Client: The target is Peptidase E from the Bacteroidota/Chlorobiota group: MINILTIISFLFAHKFYVSVSYIEYDNERKAIEVQKKIFFDDLEFVIKEKHNLSSFDILKSEKDTVDKYIESYLYENILFDIDGIKRKINYLGHEHLNGTINCYFEVLEVDKFENFLIKDTSLFSAFDSQENLIYLEMDNNLYTIRLKYPKTSEEIRLKH

The starting minibinder is: MTLEERRAKRIQARADFLAYLKEKGLSEEQQKELLVKQQLGPDGDADNAIENSDEILKEYLKQ

Co-folded model of the target and the binder:
């Protein structure tokens, strides 16, 4: 009985379920550029569940196969709305960096804008405490967005 | 080191870093903030975070 309380305390140690997206506007390319960083095991889990895979190792699998899974997953969970117009993402690729999967994607043909809305439901279906942090840099201003179920989106009016 | 060992090392490094911060008395918000900065930041590196955790904490507390 004495050791049960100690064991229970140890077993309740929290893992933080969090992702981070770094977003910036590239005026020369007329593009919103995104780097989304996800712990490799969290992303692996949701891909396995979505496709009912018995065996999938996101670090071992062929790069093109992983890219297809990530692209599909991001397409289903992330939406940009710019000045009231819904925009789709253009997936560029990923890389494995020391425990994270860094996903690269963009929105093309974007003129300067005043209103930015992002919806991001990635990982919400798997982890009750998931928080998707978003940092938007535009015109030397930094905007911070925190999405946690049931909050799936946020709209920011940019400063000039 | 095999791929499976490398994989386990990544998971353990994250867990060890958080356990270290908890042992040092940081709040859950401080632990999350440092986890994000050191592992999900632009130059994030989970191995570096655990290997240099004393220096990282020292700099954090200086703010």
């Amino acid at each position: 009985m004495i050791n049960i309380l100690t064991i229970i305390s140890f077993l309740f140690a929290h893992k933080f379920y969090v992702s981070v997206s770094y977003i910036e506007y590239d005026n020369e390319r007329k593009a919103i550029e995104v780097q989304k960083k996800i712990f490799f095991d969290d992303l692996e889990f949701v891909i396995k569940e979505k496709h009912n895979l018995s065996s999938f190792d996101i670090l071992k699998s062929e790069k093109d196969t992983v890219d297809k899974y990530i692209e599909s997953y991001l397409y289903e969970n992330i939406l940009f709305d710019i000045d009231g117009i819904k925009r789709k993402i253009n997936y560029l690729g990923h890389e494995h960096l020391n425990g994270t999967i860094n996903c690269y994607f963009e929105v093309l043909e974007v003129d300067k804008f005043e209103n930015f809305l992002i919806k991001d439901t990635s990982l919400f279906s798997a982890f009750d405490s998931q928080e998707n942090l978003i940092y938007l840099e535009m015109d030397n201003n930094l905007y911070t967005i925190r999405l946690k179920y049931p909050k799936t989106s946020e709209e920011i009016r940019l400063k000039h | 080191m095999t791929l499976e060992e490398r994989r386990a090392k990544r998971i353990q490094a994250r867990a060890d870093f958080l356990a270290y911060l908890k042992e040092k008395g940081l709040s859950e918000e401080q632990q999350k903030e440092l986890l994000v900065k050191q592992q999900l930041g632009p130059d994030g590196d989970a191995d570096n975070a655990i290997e240099n955790s004393d220096e990282i904490l020292k700099e954090y507390l200086k703010q």

Consultant: All structures and outcomes here are computed predictions, not laboratory measurements.

Client: Binder R7 rests against target F40 and forms salt bridges with E44 and D57. Would predicted binding be better or worse after R7Y?

Consultant: Much worse. Tyrosine touches target F40 and L59, but both salt bridges disappear. That acidic pair probably needs a positive partner.

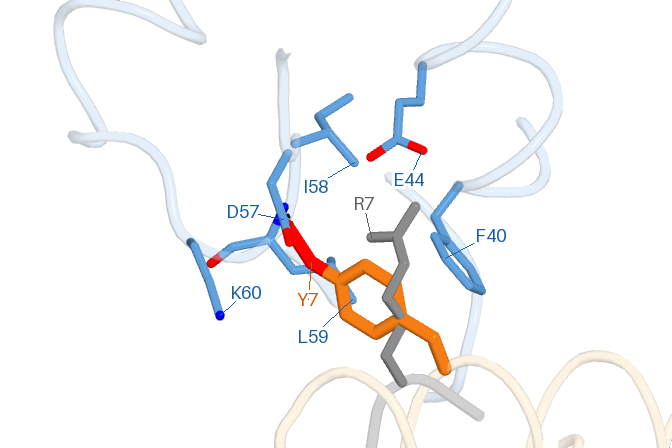
R7Y beside target F40, E44, D57 and L59, with the old side chain gray, the new one orange and target residues blue. These views use one predicted model apiece and draw its polar contacts as dashes; the text goes by what most predictions agree on, which may be fewer bonds.

Client: Could R7L, replacing that same arginine, boost the predicted affinity?

Consultant: No, it likely cuts it sharply. No reliable pose emerges, though leucine's lack of charge is a plausible cause.

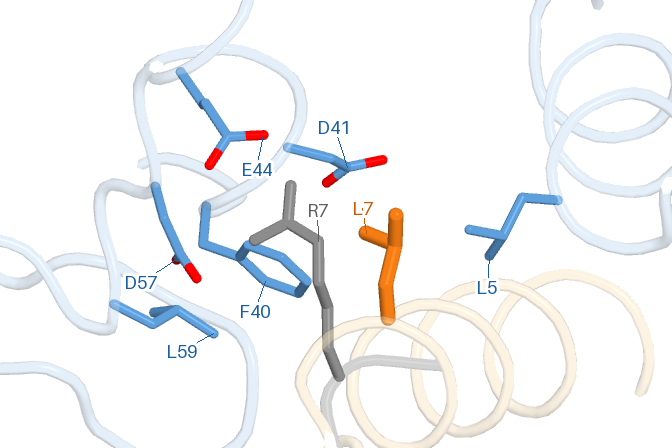
R7L with target F40, E44 and D57.

Client: Binder L3 lies against target K60. L3Q would impair predicted recognition. True?

Consultant: True. Glutamine still touches K60, so the contacts explain little; leucine may suit the lysine's hydrocarbon stem better.

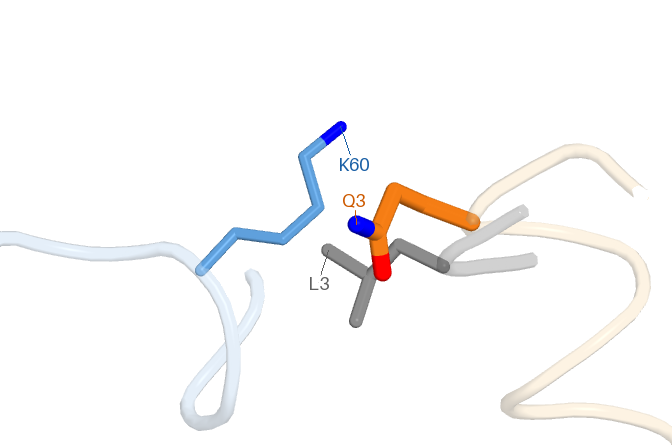
L3Q next to target K60.

Client: Binder R10 touches target F40 and G99 and hydrogen-bonds to N98. Is R10E expected to bind better or worse?

Consultant: Better, and this candidate becomes the reference. Glutamate keeps the F40 contact and hydrogen-bonds to target H96 and the G99 backbone. The site seems to suit a hydrogen-bond acceptor.

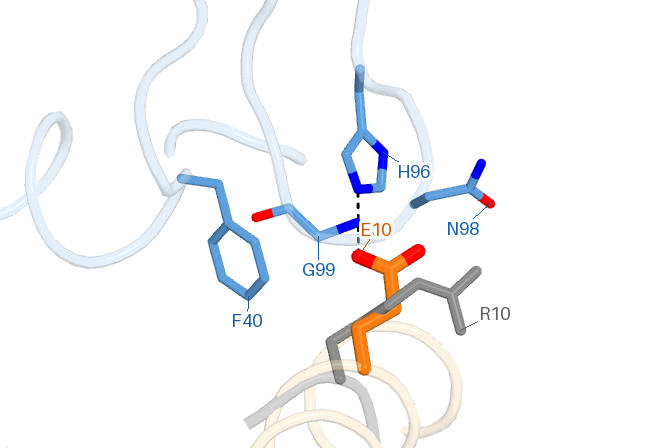
R10E among target F40, H96, N98 and G99.

Client: In this reference, binder R6 leans on target H96. Could R6W boost modelled binding?

Consultant: No, it likely falls steeply. The placement is too uncertain to read contacts from; a rigid, bulky ring may fit poorly.

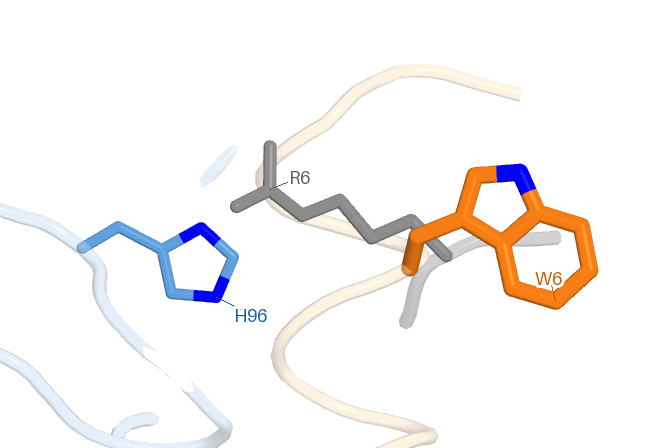
R6W near target H96, with the variant laid onto the earlier design's pose.

Client: Binder K32 touches target F16 and pairs with E131, but sits near the positive R146. Would K32F impair predicted recognition?

Consultant: No, it improves greatly, and the swap joins R10E in the reference. The ring nestles against target F16, V18, E131, L133 and R146. Covering this partly hydrophobic patch and removing a repulsion probably outweigh the lost salt bridge.

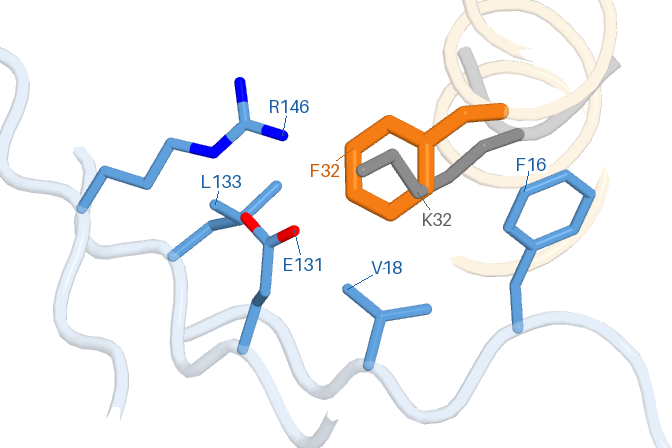
K32F with target F16, V18, E131, L133 and R146.

Client: Binder D45, in a loop, sits against target N98. Better or worse in the prediction after D45N?

Consultant: Worse, apparently. Asparagine only grazes N98. Its size is nearly the same, so the aspartate's charge may matter.

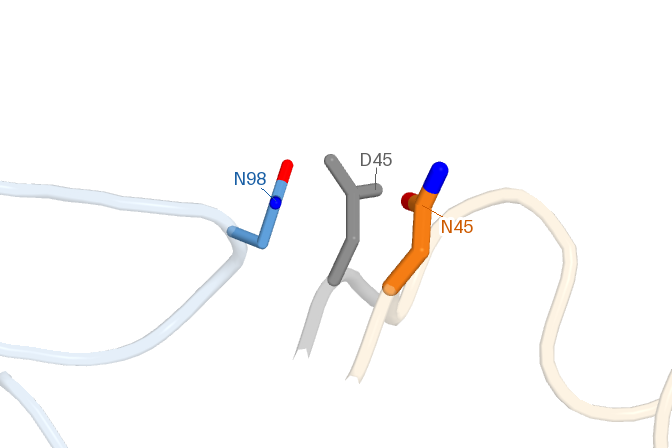
D45N beside target N98.

Client: Binder E28 makes a salt bridge with target K15. Could E28W raise the computed affinity?

Consultant: No, it likely lowers it. Tryptophan reaches target H14 and F16, but the bridge goes, as does binder Q31's hydrogen bond to K15. Ring packing seems a poor trade for those polar links.

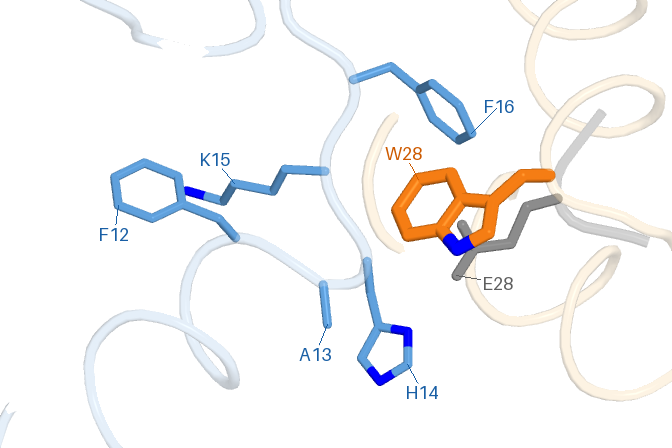
E28W near target H14, K15 and F16.

Client: Binder V36 meets target V18 and L133. V36A would impair predicted recognition. True?

Consultant: True. Alanine only brushes target V18, V20 and L133, probably leaving this hydrophobic spot underfilled.

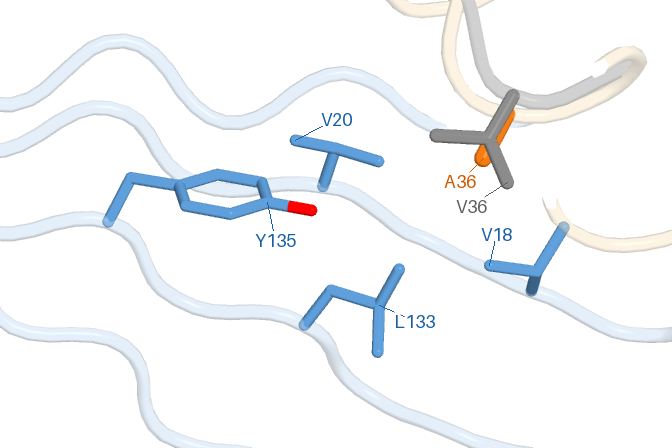
V36A facing target V18, V20 and L133.

Client: Binder D47 hydrogen-bonds to target N98. Is D47S predicted to bind better or worse?

Consultant: Far worse. The residue still touches N98, but bonds only backbone to backbone, and binder E10 loses its bond to target G99. Serine may be too short, or the acid group may be needed.

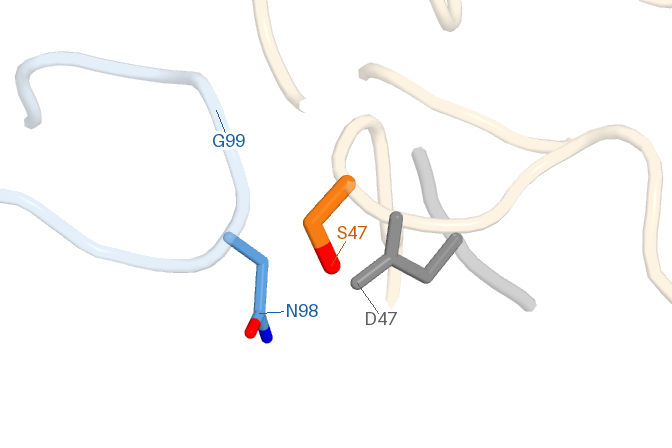
D47S near target N98 and G99, with the old binder laid onto the new pose.

Client: Binder R7 still bridges to target E44 and D57, while binder Q39 skims target F39 and T100. Could R7L with Q39K boost modelled binding?

Consultant: No, it likely drops heavily. Lysine settles against target F39, and leucine keeps F40 without the salt bridges. R7L alone is very costly in the starting design, so I can't judge Q39K from this.

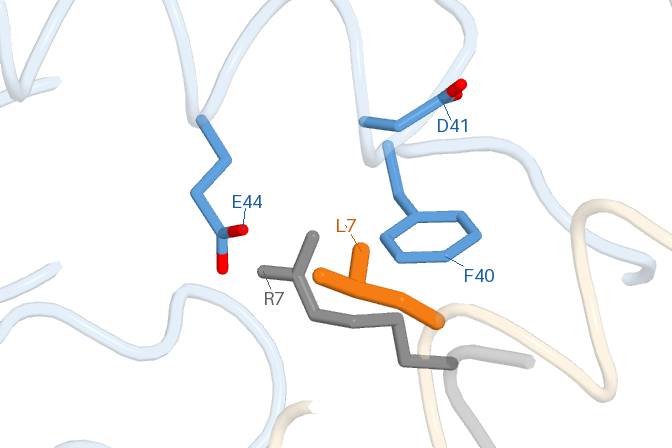
R7L with target F40, D41 and E44, the old binder laid onto the new pose.

Client: Take binder Q39 again, with its faint contacts, and D47, bonded to target N98. Q39I with D47E would impair predicted recognition. True?

Consultant: Not true; it improves, and both swaps enter the reference. Isoleucine lies on target F39, while glutamate bonds to N98 through both side chain and backbone. Either could be responsible.

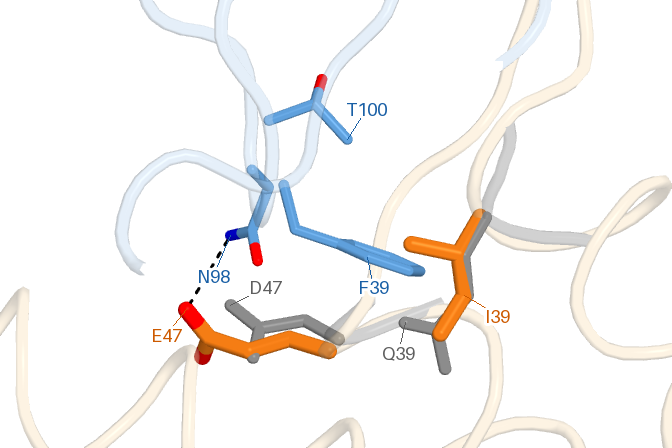
Q39I and D47E with target F39, N98 and T100.

Client: Binder I39 now contacts target F39. Would I39N bind better or worse in the prediction?

Consultant: Neither, it should be similar, so the reference keeps isoleucine. Asparagine touches F39 too. The position apparently needn't be hydrophobic, which tentatively points to D47E for the previous gain.

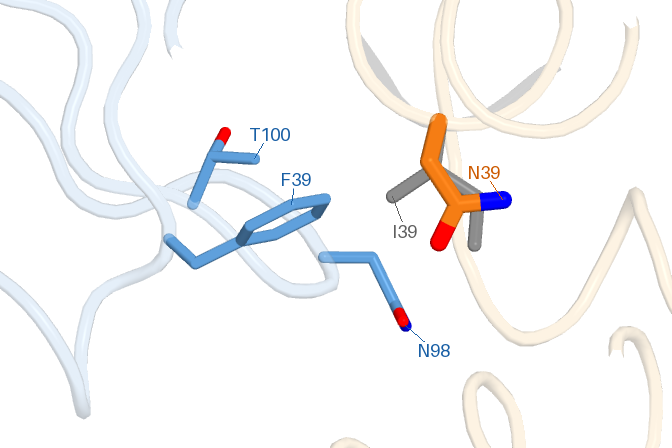
I39N beside target F39, N98 and T100.

Client: Binder L3 touches target K60, and binder L18 touches target F16. Could L3F with L18Y boost the expected affinity?

Consultant: No, it likely reduces it greatly. Phenylalanine adds target L59, while tyrosine sits on K15 instead of F16, and binder V36 loses target V18. The larger rings may disturb the fit, but I can't separate their effects.

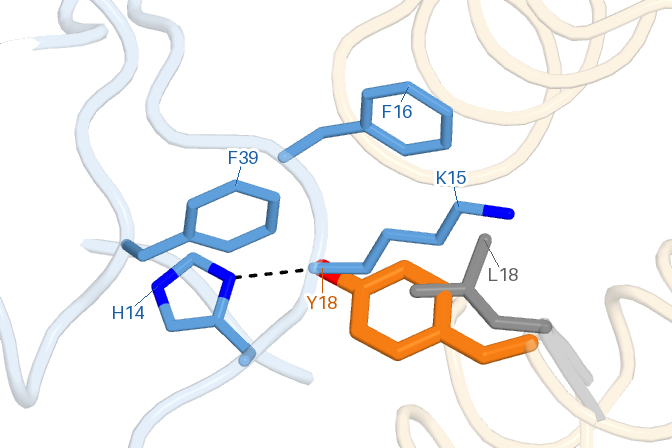
L18Y near target H14, K15, F16 and F39.

Client: Binder L40 contacts target V18, V20, K37 and F39, and its backbone bonds to Y22. Binder G41 has only light contact with target Y22 and K37. L40T with G41I would impair predicted recognition. True?

Consultant: True, severely. Threonine scarcely reaches target V20 and K37, and isoleucine just brushes N98. Lost hydrophobic packing could explain it, as could a loop that needs glycine's flexibility.

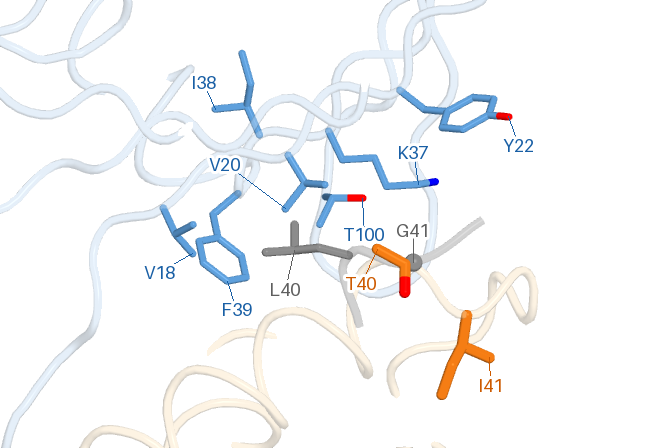
L40T and G41I with target V18, V20, Y22, K37 and F39.

Client: Binder R7 has its two salt bridges, and binder I11 touches target F40 and D41. Is predicted binding better or worse after R7V with I11L?

Consultant: Worse. Both new residues touch target F40, and valine reaches L59, but the bridges vanish and binder E10 loses its bond to target H96. That fits the other R7 swaps, though I11L's share is unknown.

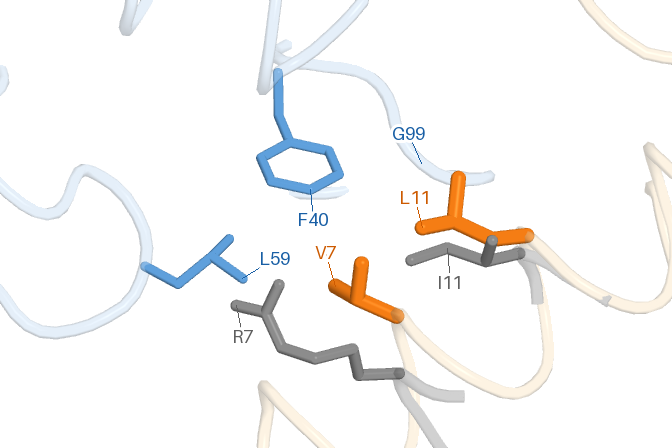
R7V and I11L near target F40, L59 and G99, with the old binder laid onto the new pose.

Client: Which design comes out best overall?

Consultant: The one carrying R10E, K32F, Q39I and D47E, with a confidently modelled interface and far better predicted binding than the start: MTLEERRAKEIQARADFLAYLKEKGLSEEQQFELLVKQILGPDGDAENAIENSDEILKEYLKQ

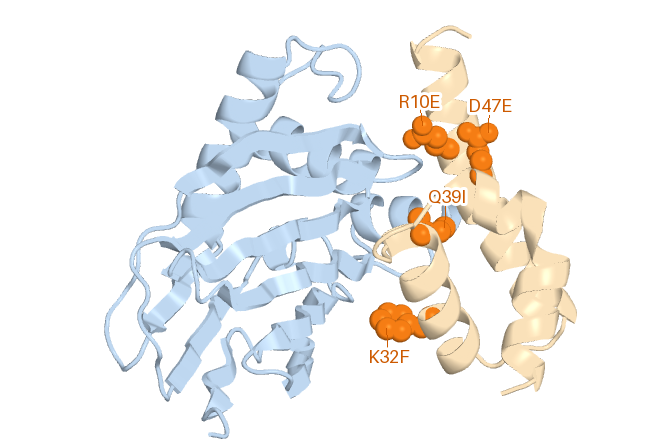
The whole final complex, target pale blue and binder pale orange, with side chains that differ from the start as orange spheres.

Client: What does this target want from a binder?

Consultant: The predictions favor a hydrophobic centre with well-matched polar edges. On the binder's second helix, that means aromatic F32 and aliphatic V36, probably with L40, covering target F16, V18, V20 and L133. Around them, they favor binder R7 against target E44 and D57, E10 toward H96 and G99, E28 against K15, and acids at binder positions 45 and 47 beside N98. Binder position 3 prefers leucine to glutamine, while 39 accepts isoleucine or asparagine.

The predictions argue against removing the charge at binder position 7, shrinking the hydrophobic side chains, putting neutral residues at 45 or 47, and placing tryptophan at 6 or 28.